Designing a minibinder against precorrin-2 dehydrogenase

The site on this Arcobacter enzyme poses a problem of charge and water. Its surface is rich in lysines, with a few aromatic and aliphatic side chains among them, and a binder must replace the water around the polar groups with suitable partners while fitting the nonpolar ones. Every structure here is computed, and every effect on binding is a model's judgment of the predicted interface, with nothing measured.

Target sequence: MNAFPISLNLKNRKILVVGAGKIATNKIKKLLNFTNDIVVLAPTISCVIKGFYIKTLEKEYEKKDIEGFNIVIACVDDINLQKEIYQHTRDKNILYTCSDVLELCDFTFTSMLKKDDLIISISTNGTSPSFSKELKNYLENIIPNSVGDFLKEMKTLRNTLPKGKSRMELLKKKSKDFIENWK

Starting binder, 69 residues: SDDDEDMIFKKTIKDKNGQPVDVIIYKNDDEYDDDHSLLYRSKGKDGEKTVKMKMITKKEAEEVMKKLN

This is the structural model for those sequences.
């Protein structure tokens, strides 16, 4: 897989999650940090998922169910179903991912650290999820929670100071000083 | 399955308008993450539902639980 790191804008993108087990639930929790435009489709849907106040469809998957979605996430154990959904998404401007067949995925989830507007995504290109998880935990302990307030200050300075070299050098110095002092 | 052991905390509080808000903390443990999620949810008198989910650290989860207990 040639995984290129990007930030996907989820605004106006409708997400279908197929499956409602633990894998699906964990991905929905992550997505809810960014969007509520999520539909969960499974024959049985737990009270936990219903408690997220998102749309649910209690049914078996059918080809027509992907119509109108921009992103489809298959969290089902049935590998043949994962392959079937993949085929249904081709040539339809739908980004597809599934749990067990990496070669079918248009994108993958990563370890993610989010502190207000600071987002760090960690990928080892599938080599070591455990290393990614531990590196995330390490960075969470090093990066101060005040980083969110710092980034708001930086945005204000960028918006209120005259564009040019002096502003660039000030913002660079403030960023360097903030990083050097977060022991 | 009733595998909601991931819910490690739940308390209903009132917002500034007196409306009930559920504060729920989930412990996340999957291939890529072992952090926590903080869920705020409320249902208005007209049945309007609101949800806000935040990724939080274990330390932040402990602080929320301590503050609300």
């Amino acid at each position: 897989m040639n995984a290129f790191p990007i930030s996907l804008n989820l605004k106006n993108r409708k997400i279908l999650v197929v499956g409602a087990g633990k894998i699906a639930t964990n991905k929905i929790k992550k997505l809810l940090n960014f969007t509520n435009d999520i539909v969960v489709l499974a024959p049985t849907i737990s009270c936990v998922i219903k408690g997220f106040y998102i749309k649910t469809l209690e049914k078996e998957y059918e080809k027509k169910d992907i119509e109108g979605f921009n992103i489809v996430i298959a969290c089902v154990d049935d590998i043949n179903l994962q392959k079937e959904i993949y085929q249904h998404t081709r040539d339809k401007n739908i980004l597809y991912t599934c749990s067990d067949v990496l070669e079918l995925c248009d994108f993958t989830f990563t370890s993610m650290l989010k502190k207000d507007d600071l987002i760090i995504s960690i990928s080892t290109n599938g080599t070591s999820p455990s290393f990614s998880k531990e590196l995330k935990n390490y960075l969470e302990n090093i990066i101060p929670n005040s980083v969110g307030d710092f980034l708001k200050e930086m945005k204000t300075l960028r918006n209120t100071l005259p564009k040019g070299k002096s502003r660039m050098e000030l913002l660079k110095k403030k960023s360097k000083d903030f990083i050097e002092n977060w022991k | 399955s009733d595998d909601d052991e991931d819910m490690i905390f739940k308390k209903t509080i009132k917002d500034k308008n007196g409306q009930p808000v559920d504060v729920i903390i989930y412990k996340n443990d999957d291939e890529y993450d072992d952090d926590h999620s903080l869920l705020y949810r409320s249902k208005g008198k007209d049945g309007e539902k609101t949800v806000k989910m935040k990724m939080i650290t274990k330390k932040e989860a402990e602080e929320v639980m301590k503050k609300l207990n």

The binder begins with an acidic stretch, Asp29 to Asp35, facing the target's Lys30, Lys133 and Lys136. Its Tyr26, Leu39, Arg41, Val51 and Met53 gather around the target's Gly51, Phe52 and Tyr53. Each mutant is made from and compared with the working design, the best one so far. Swaps are always in the binder.

1. Val51 to Ala, in the fourth strand, comes out ahead in the prediction. Valine lies against the target's Phe52, whereas alanine meets the neighboring Tyr53. The smaller side chain may let the strand settle more comfortably against these rings. The working design now carries Ala51.

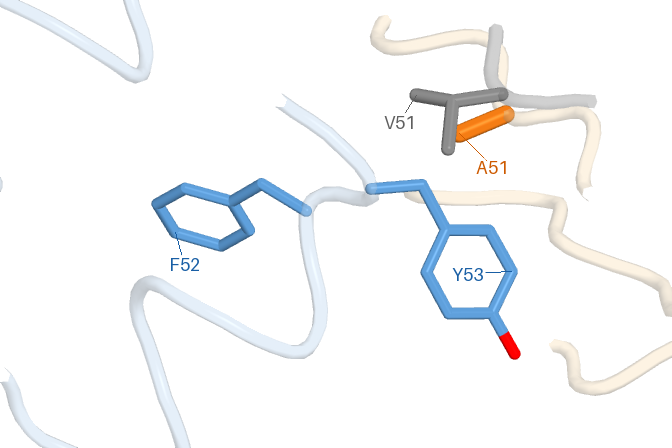
Val51 to Ala beside the target's Phe52 and Tyr53, with the old side chain gray, the new one orange and target residues blue. Throughout, dashed lines are the polar contacts of just the one model drawn; the text goes by what most predictions agree on, which may be fewer bonds.

2. Ser37 to Ala and Lys43 to Glu, both in the third strand, have a strongly negative predicted effect. The old residues only graze the target's Lys29 and Tyr53, respectively, and the new ones make no lasting contact. The binder shifts, gaining salt bridges to the target's Lys22 but losing Tyr26's contacts with Val48 and Phe52 and Asn28's hydrogen bond to Lys29. The shift may be the cost, though neither swap can be singled out. Both are dropped.

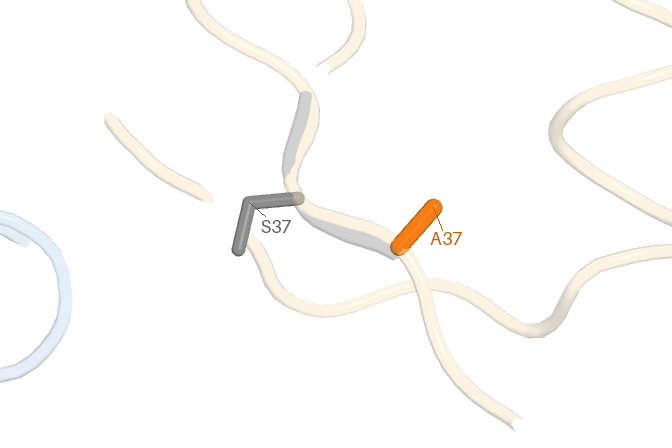
Ser37 to Ala, with the old binder laid onto the new pose and no target residue near enough to draw.

3. Thr57 to Lys, in the loop after the fourth strand, is expected to hurt. Lysine keeps threonine's contact with the target's Glu140 and adds a hydrogen bond to Asn141, while the binder's Asp30 gains a salt bridge to Lys30. These contacts do not explain the loss, and they show that a plausible new bond is no guarantee of improvement. Thr57 stays.

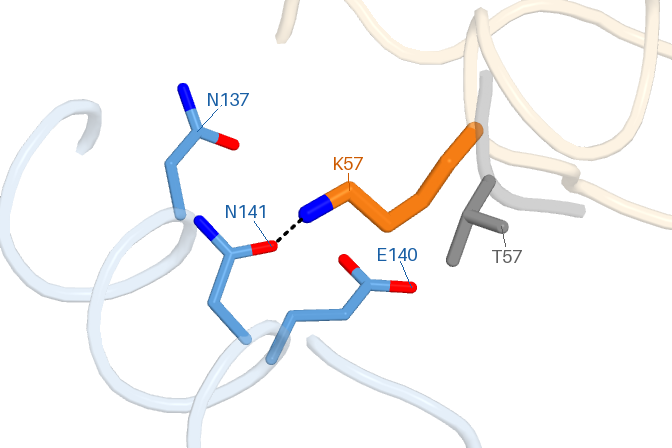
Thr57 to Lys near the target's Asn137, Glu140 and Asn141.

4. Asp3 to Leu, in the N-terminal loop, leaves the prediction essentially unchanged. Aspartate brushes the target's Val48, and leucine finds no steady partner. A hydrophobic side chain presumably offers little unless it is held against something, and the swap is not kept.

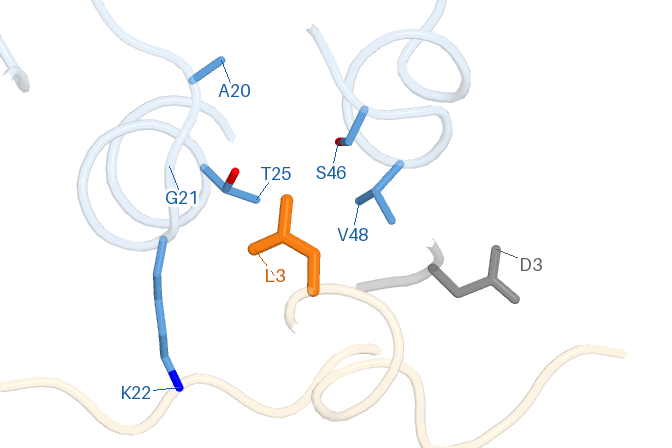
Asp3 to Leu, with the old binder laid onto the new pose, near target residues including Lys22, Thr25 and Val48.

5. With Leu39 to Val and Met53 to His, the mutant is expected to be a much weaker binder. Leu39, in the third strand, rests on the target's Phe52, and Met53, in the fourth, fits against Lys29, Leu32 and Phe52. The model cannot place the mutant reliably, so its contacts are unknown. Shortening one side chain and making the other polar probably spoils this nonpolar cluster, and the pair is discarded.

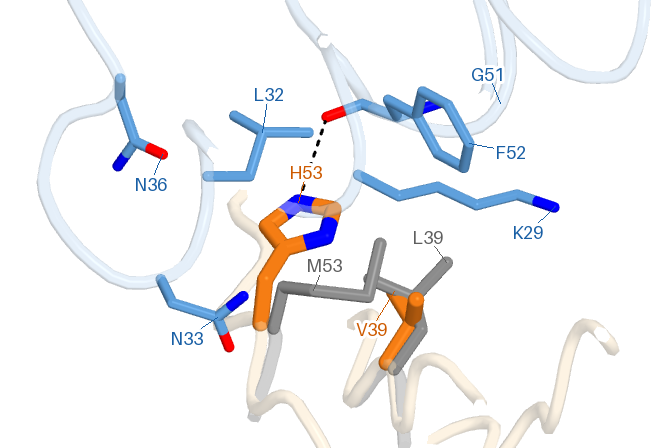
Met53 to His and Leu39 to Val, with target residues including Lys29, Leu32 and Phe52.

6. Met53 to Thr, on its own, falls far behind in the prediction. Again no dependable pose emerges. Methionine is long, flexible and nonpolar, able to reach the target's Leu32, Phe52 and the hydrocarbon stem of Lys29 together. Short, polar threonine probably cannot fill that space, and a poor fit here could also account for the histidine mutant. Met53 is retained.

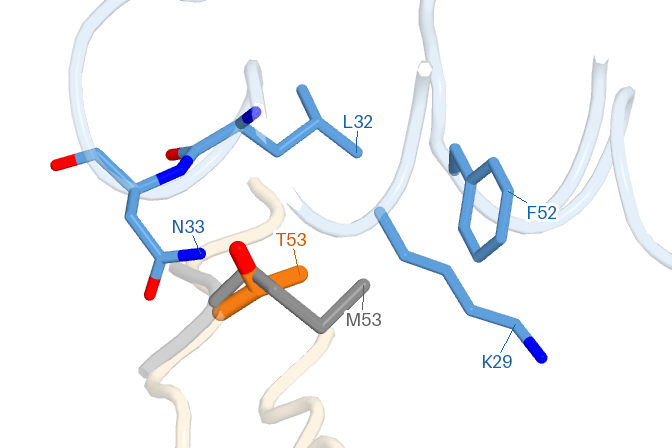
Met53 to Thr among the target's Lys29, Leu32, Asn33 and Phe52.

7. Ser37 to Glu makes no appreciable predicted difference. Glutamate lies along the target's Lys29, which serine hardly reaches, and hydrogen bonds to Asn33. Other contacts are traded: the binder's Asp6 gains a salt bridge to Lys29, for example, while Tyr32 loses its backbone hydrogen bond to Ser111. Gains and losses seem to cancel, and serine stays.

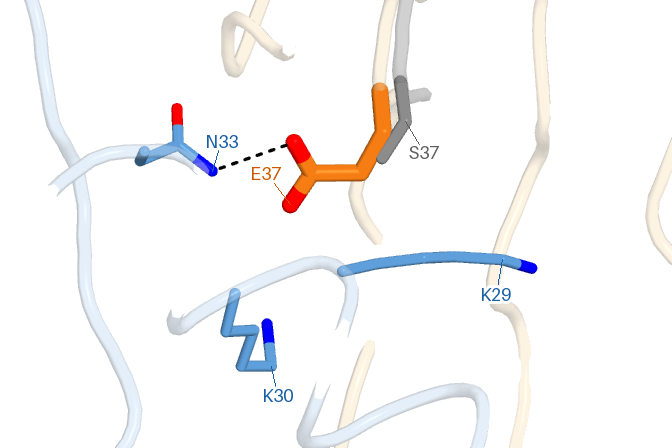
Ser37 to Glu beside the target's Lys29, Lys30 and Asn33.

8. Asp4 to Glu together with Arg41 to Ala is expected to hurt badly. The model finds no convincing placement for this mutant. Asp4, in the N-terminal loop, has no steady partner at this stage. Arg41, in the third strand, hydrogen bonds to the backbone of the target's Gly51 and lies against Gly51 and Tyr53. Losing arginine is the likelier cause, though the pair cannot prove it. Neither swap is kept.

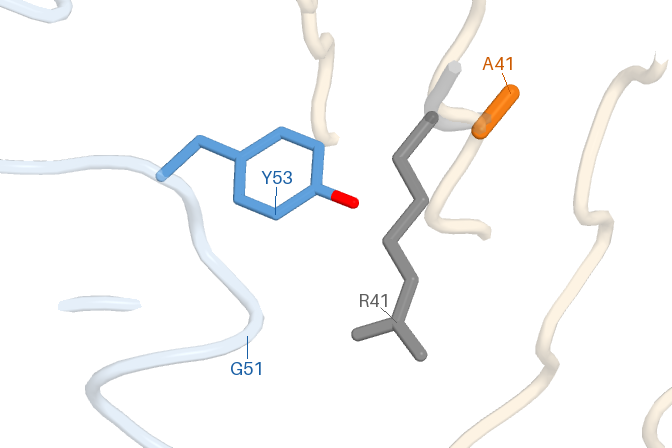
Arg41 to Ala near the target's Gly51 and Tyr53, with the mutant laid onto the earlier design's pose.

9. For Asp3 to Lys, the predicted effect is neutral. Lysine makes no lasting contact where aspartate skims the target's Val48, and the binder's Tyr26 also leaves Val48. Since acidic, hydrophobic and basic residues fare alike here, the position appears to contribute little. Asp3 remains.

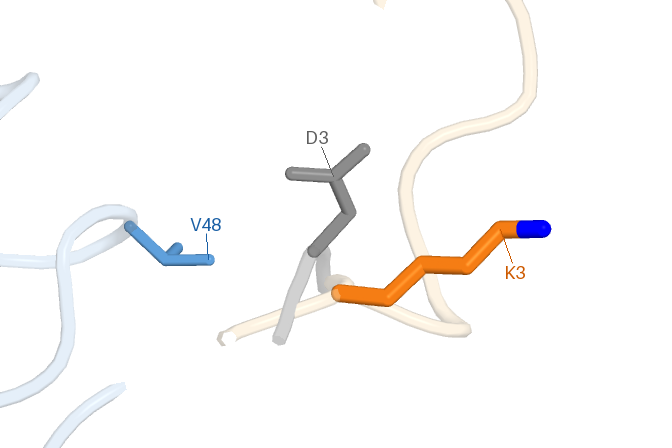
Asp3 to Lys near the target's Val48.

10. Leu39 to Phe is expected to help. The ring keeps leucine's contact with the target's Phe52 and extends over Gly51. Glycine has no side chain, so a broad, flat ring can approach its backbone closely, which may explain the gain. Elsewhere, the binder's Asp6 pairs with Lys29, Asp33 hydrogen bonds to the backbone of Met112, Met55 moves from Asn33 and Met112 to Leu113, and Tyr26 leaves Val48. Phe39 joins the working design.

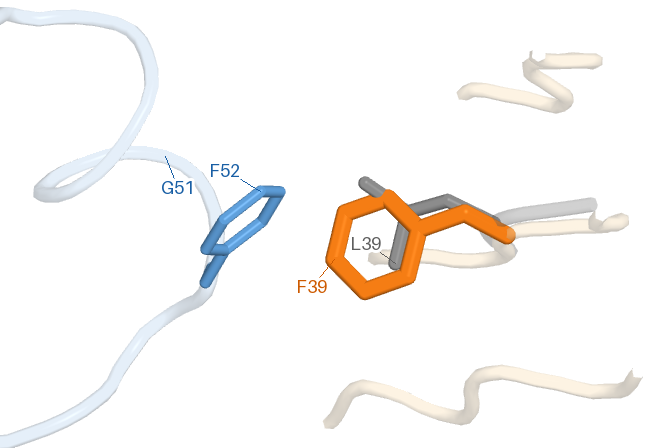
Leu39 to Phe beside the target's Gly51 and Phe52.

11. The predicted effect of Arg41 to Thr is strongly negative. Threonine still touches the target's Tyr53, but both the contact with Gly51 and the hydrogen bond to its backbone disappear. The binder's Phe39 also loses Gly51, and Met53 loses Phe52. Arginine's reach and hydrogen-bond donors thus seem to secure the surrounding cluster, which fits the alanine result too. Arg41 stays.

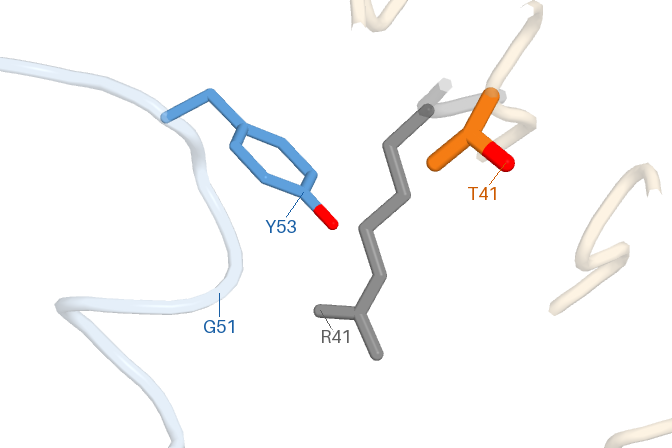
Arg41 to Thr beside the target's Gly51 and Tyr53.

12. Asp35 to Trp, in the third strand, with Glu60 to Asp, in the helix, gives a mutant expected to be a stronger binder. Asp35's salt bridges to the target's Lys30 and Lys136 give way to a tryptophan lying against Asn26 and Lys30, and the binder's Asp34 now pairs with Lys136. Asp60 hydrogen bonds to the target's Asn145, which glutamate scarcely touches. Covering a lysine's hydrocarbon stem may be worth more than an exposed ion pair, but either swap could supply the gain. Both are carried forward.

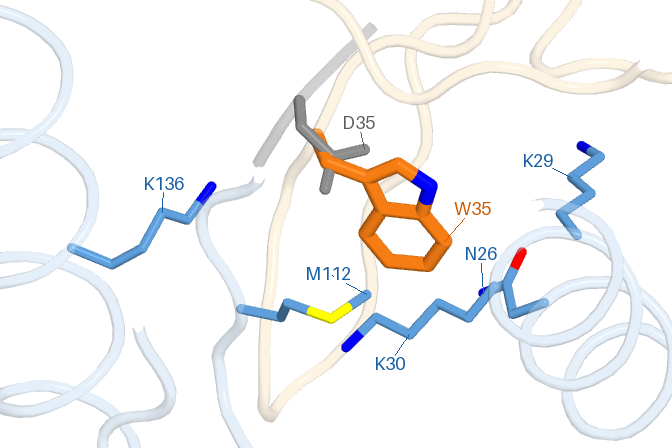
Asp35 to Trp among the target's Asn26, Lys29, Lys30, Met112 and Lys136.

13. Asp29 to Lys, Tyr32 to Asp, Lys43 to Val and Thr50 to Ser together have a positive predicted effect. Position 29, in the second strand, exchanges a salt bridge with the target's Lys133 for a backbone hydrogen bond to Asn26. In the following loop, Asp32 keeps tyrosine's contact with the target's Pro129 and adds a backbone hydrogen bond to Ser111. Strand positions 43 and 50 remain at the fringe of Tyr53. The binder's Asp34 moves its salt bridge from Lys136 to Lys133, Asp30 pairs with Lys27, and Thr57 hydrogen bonds to Asn145. The acidic stretch may simply sit better, though no single swap can take the credit. All four enter the working design.

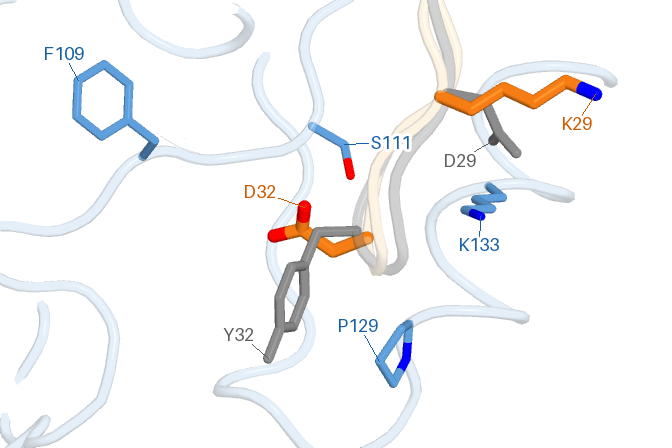
Tyr32 to Asp and Asp29 to Lys, with the target's Phe109, Ser111, Pro129 and Lys133.

14. Glu5 to Pro and Glu31 to Pro, both in loops, come out level in the prediction. Position 5 loses a marginal contact with the target's Lys22. Pro31 preserves the backbone hydrogen bond to Lys133, suggesting that the glutamate side chain is dispensable. Nearby, the binder's Asp30 trades Lys27 for Asn26, and Asp32 leaves Pro129. The prolines are not adopted.

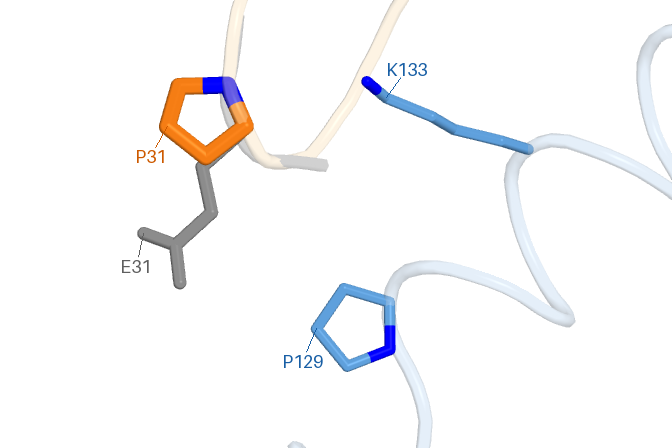
Glu31 to Pro near the target's Pro129 and Lys133.

15. Asp4 to Thr, Glu31 to Gly, Asp33 to Asn and Lys43's replacement, Val43, to Leu put the mutant far behind in the prediction. Position 4 loses the salt bridge it has by now formed with the target's Lys29, and most of its contact with Val48. Gly31 loses the backbone hydrogen bond to Lys133, as does the binder's Asp30. Asp33, in the third strand, bridges the target's Lys30 and Lys136 and bonds to the backbone of Met112, whereas neutral asparagine only hydrogen bonds to Ser111. Position 43 stays marginal. Lost charge pairing and a floppier loop are plausible causes that cannot be separated here, and the set is dropped.

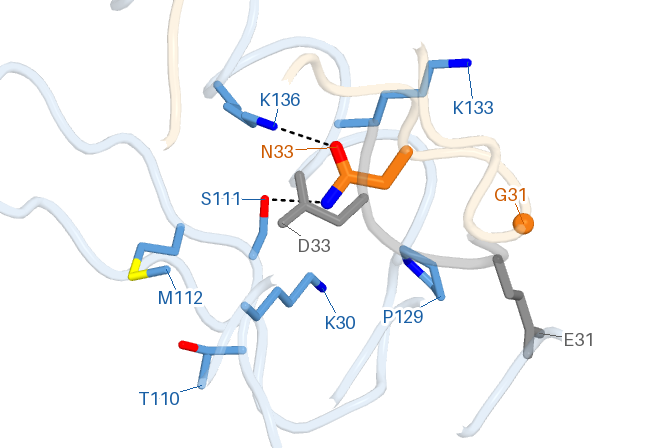
Asp33 to Asn and Glu31 to Gly, with target residues including Lys30, Ser111, Met112, Lys133 and Lys136.

16. Asp6 to Val, in the N-terminal loop, yields what is expected to be a weaker binder. Aspartate forms a salt bridge with the target's Lys22 in the working design, while valine merely grazes Lys29. The binder's Thr57 and Lys58 also lose hydrogen bonds to Asn145 and Glu140. This charge seems to help position the binder, and Asp6 is kept.

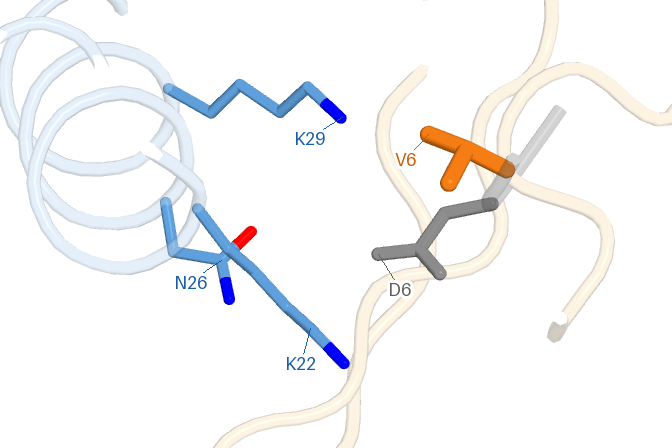
Asp6 to Val near the target's Lys22, Asn26 and Lys29.

17. Asp2 to Glu, in the same loop, is expected neither to help nor to hurt. Both acids rest against the target's Cys47, so the extra methylene alters little locally. New contacts from the binder's Val43 to Tyr53 and Thr57 to Lys115 bring no evident benefit, and Asp2 stays.

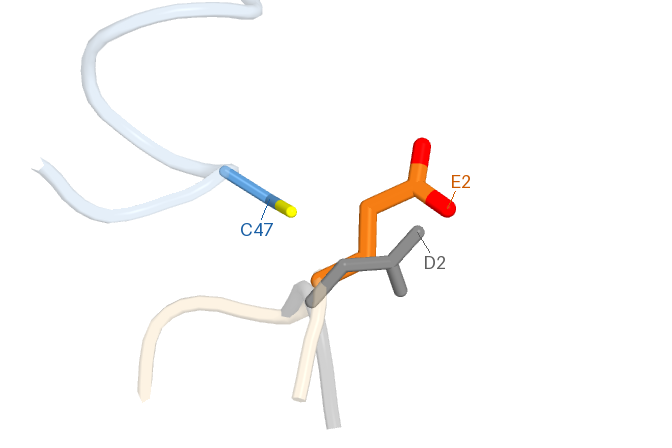
Asp2 to Glu beside the target's Cys47.

18. For Glu5 to Lys, Tyr26 to Arg, Ser42 to Gly and Asp60 to Trp, the predicted effect is severely negative. No trustworthy pose results. Glu5 and Ser42 have only glancing contacts, but Tyr26, in the second strand, lies against the target's Lys29 and Phe52, and Asp60 bonds to Lys115 and Asn145. Removing those interactions while adding positive charge near lysines could explain the loss, as could a glycine loosening the third strand. None of the swaps is kept.

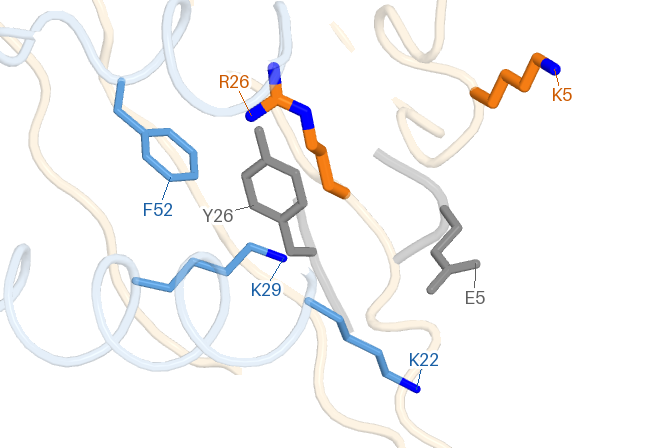
Tyr26 to Arg and Glu5 to Lys, with the target's Lys22, Lys29 and Phe52.

The best design overall is mutant 13, which carries Lys29, Asp32, Trp35, Phe39, Val43, Ser50, Ala51 and Asp60. It comes out far ahead of the start in the prediction, and its interface is modelled with confidence.

Final binder: SDDDEDMIFKKTIKDKNGQPVDVIIYKNKDEDDDWHSLFYRSVGKDGEKSAKMKMITKKDAEEVMKKLN

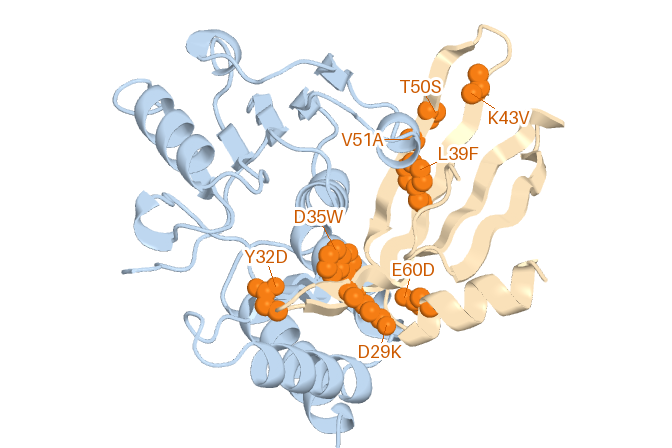
The whole final complex, with the target pale blue, the binder pale orange and side chains that differ from the start as orange spheres.

The predictions favor a closely fitted cluster around the target's Gly51, Phe52 and Tyr53. The binder does best with long, nonpolar methionine at 53, arginine at 41 to reach the Gly51 backbone, an aromatic ring at 39 and small alanine at 51. Tyr26 adjoins this cluster, though it is never tested alone.

Along the target's lysines, the predictions favor well-placed acids. The clearest case is the binder's Asp6, facing Lys22. Evidence from combined swaps also supports Asp33 between Lys30 and Lys136, Trp35 against Asn26 and Lys30, and Asp60 by Lys115 and Asn145, with the backbone of residues 29 to 34 supplying hydrogen bonds. Positions 2 and 3 tolerate the swaps tried without gaining from them. The changes to avoid are short or polar replacements for Met53, short replacements for Arg41, loss of the acid at 6 and lysine at 57.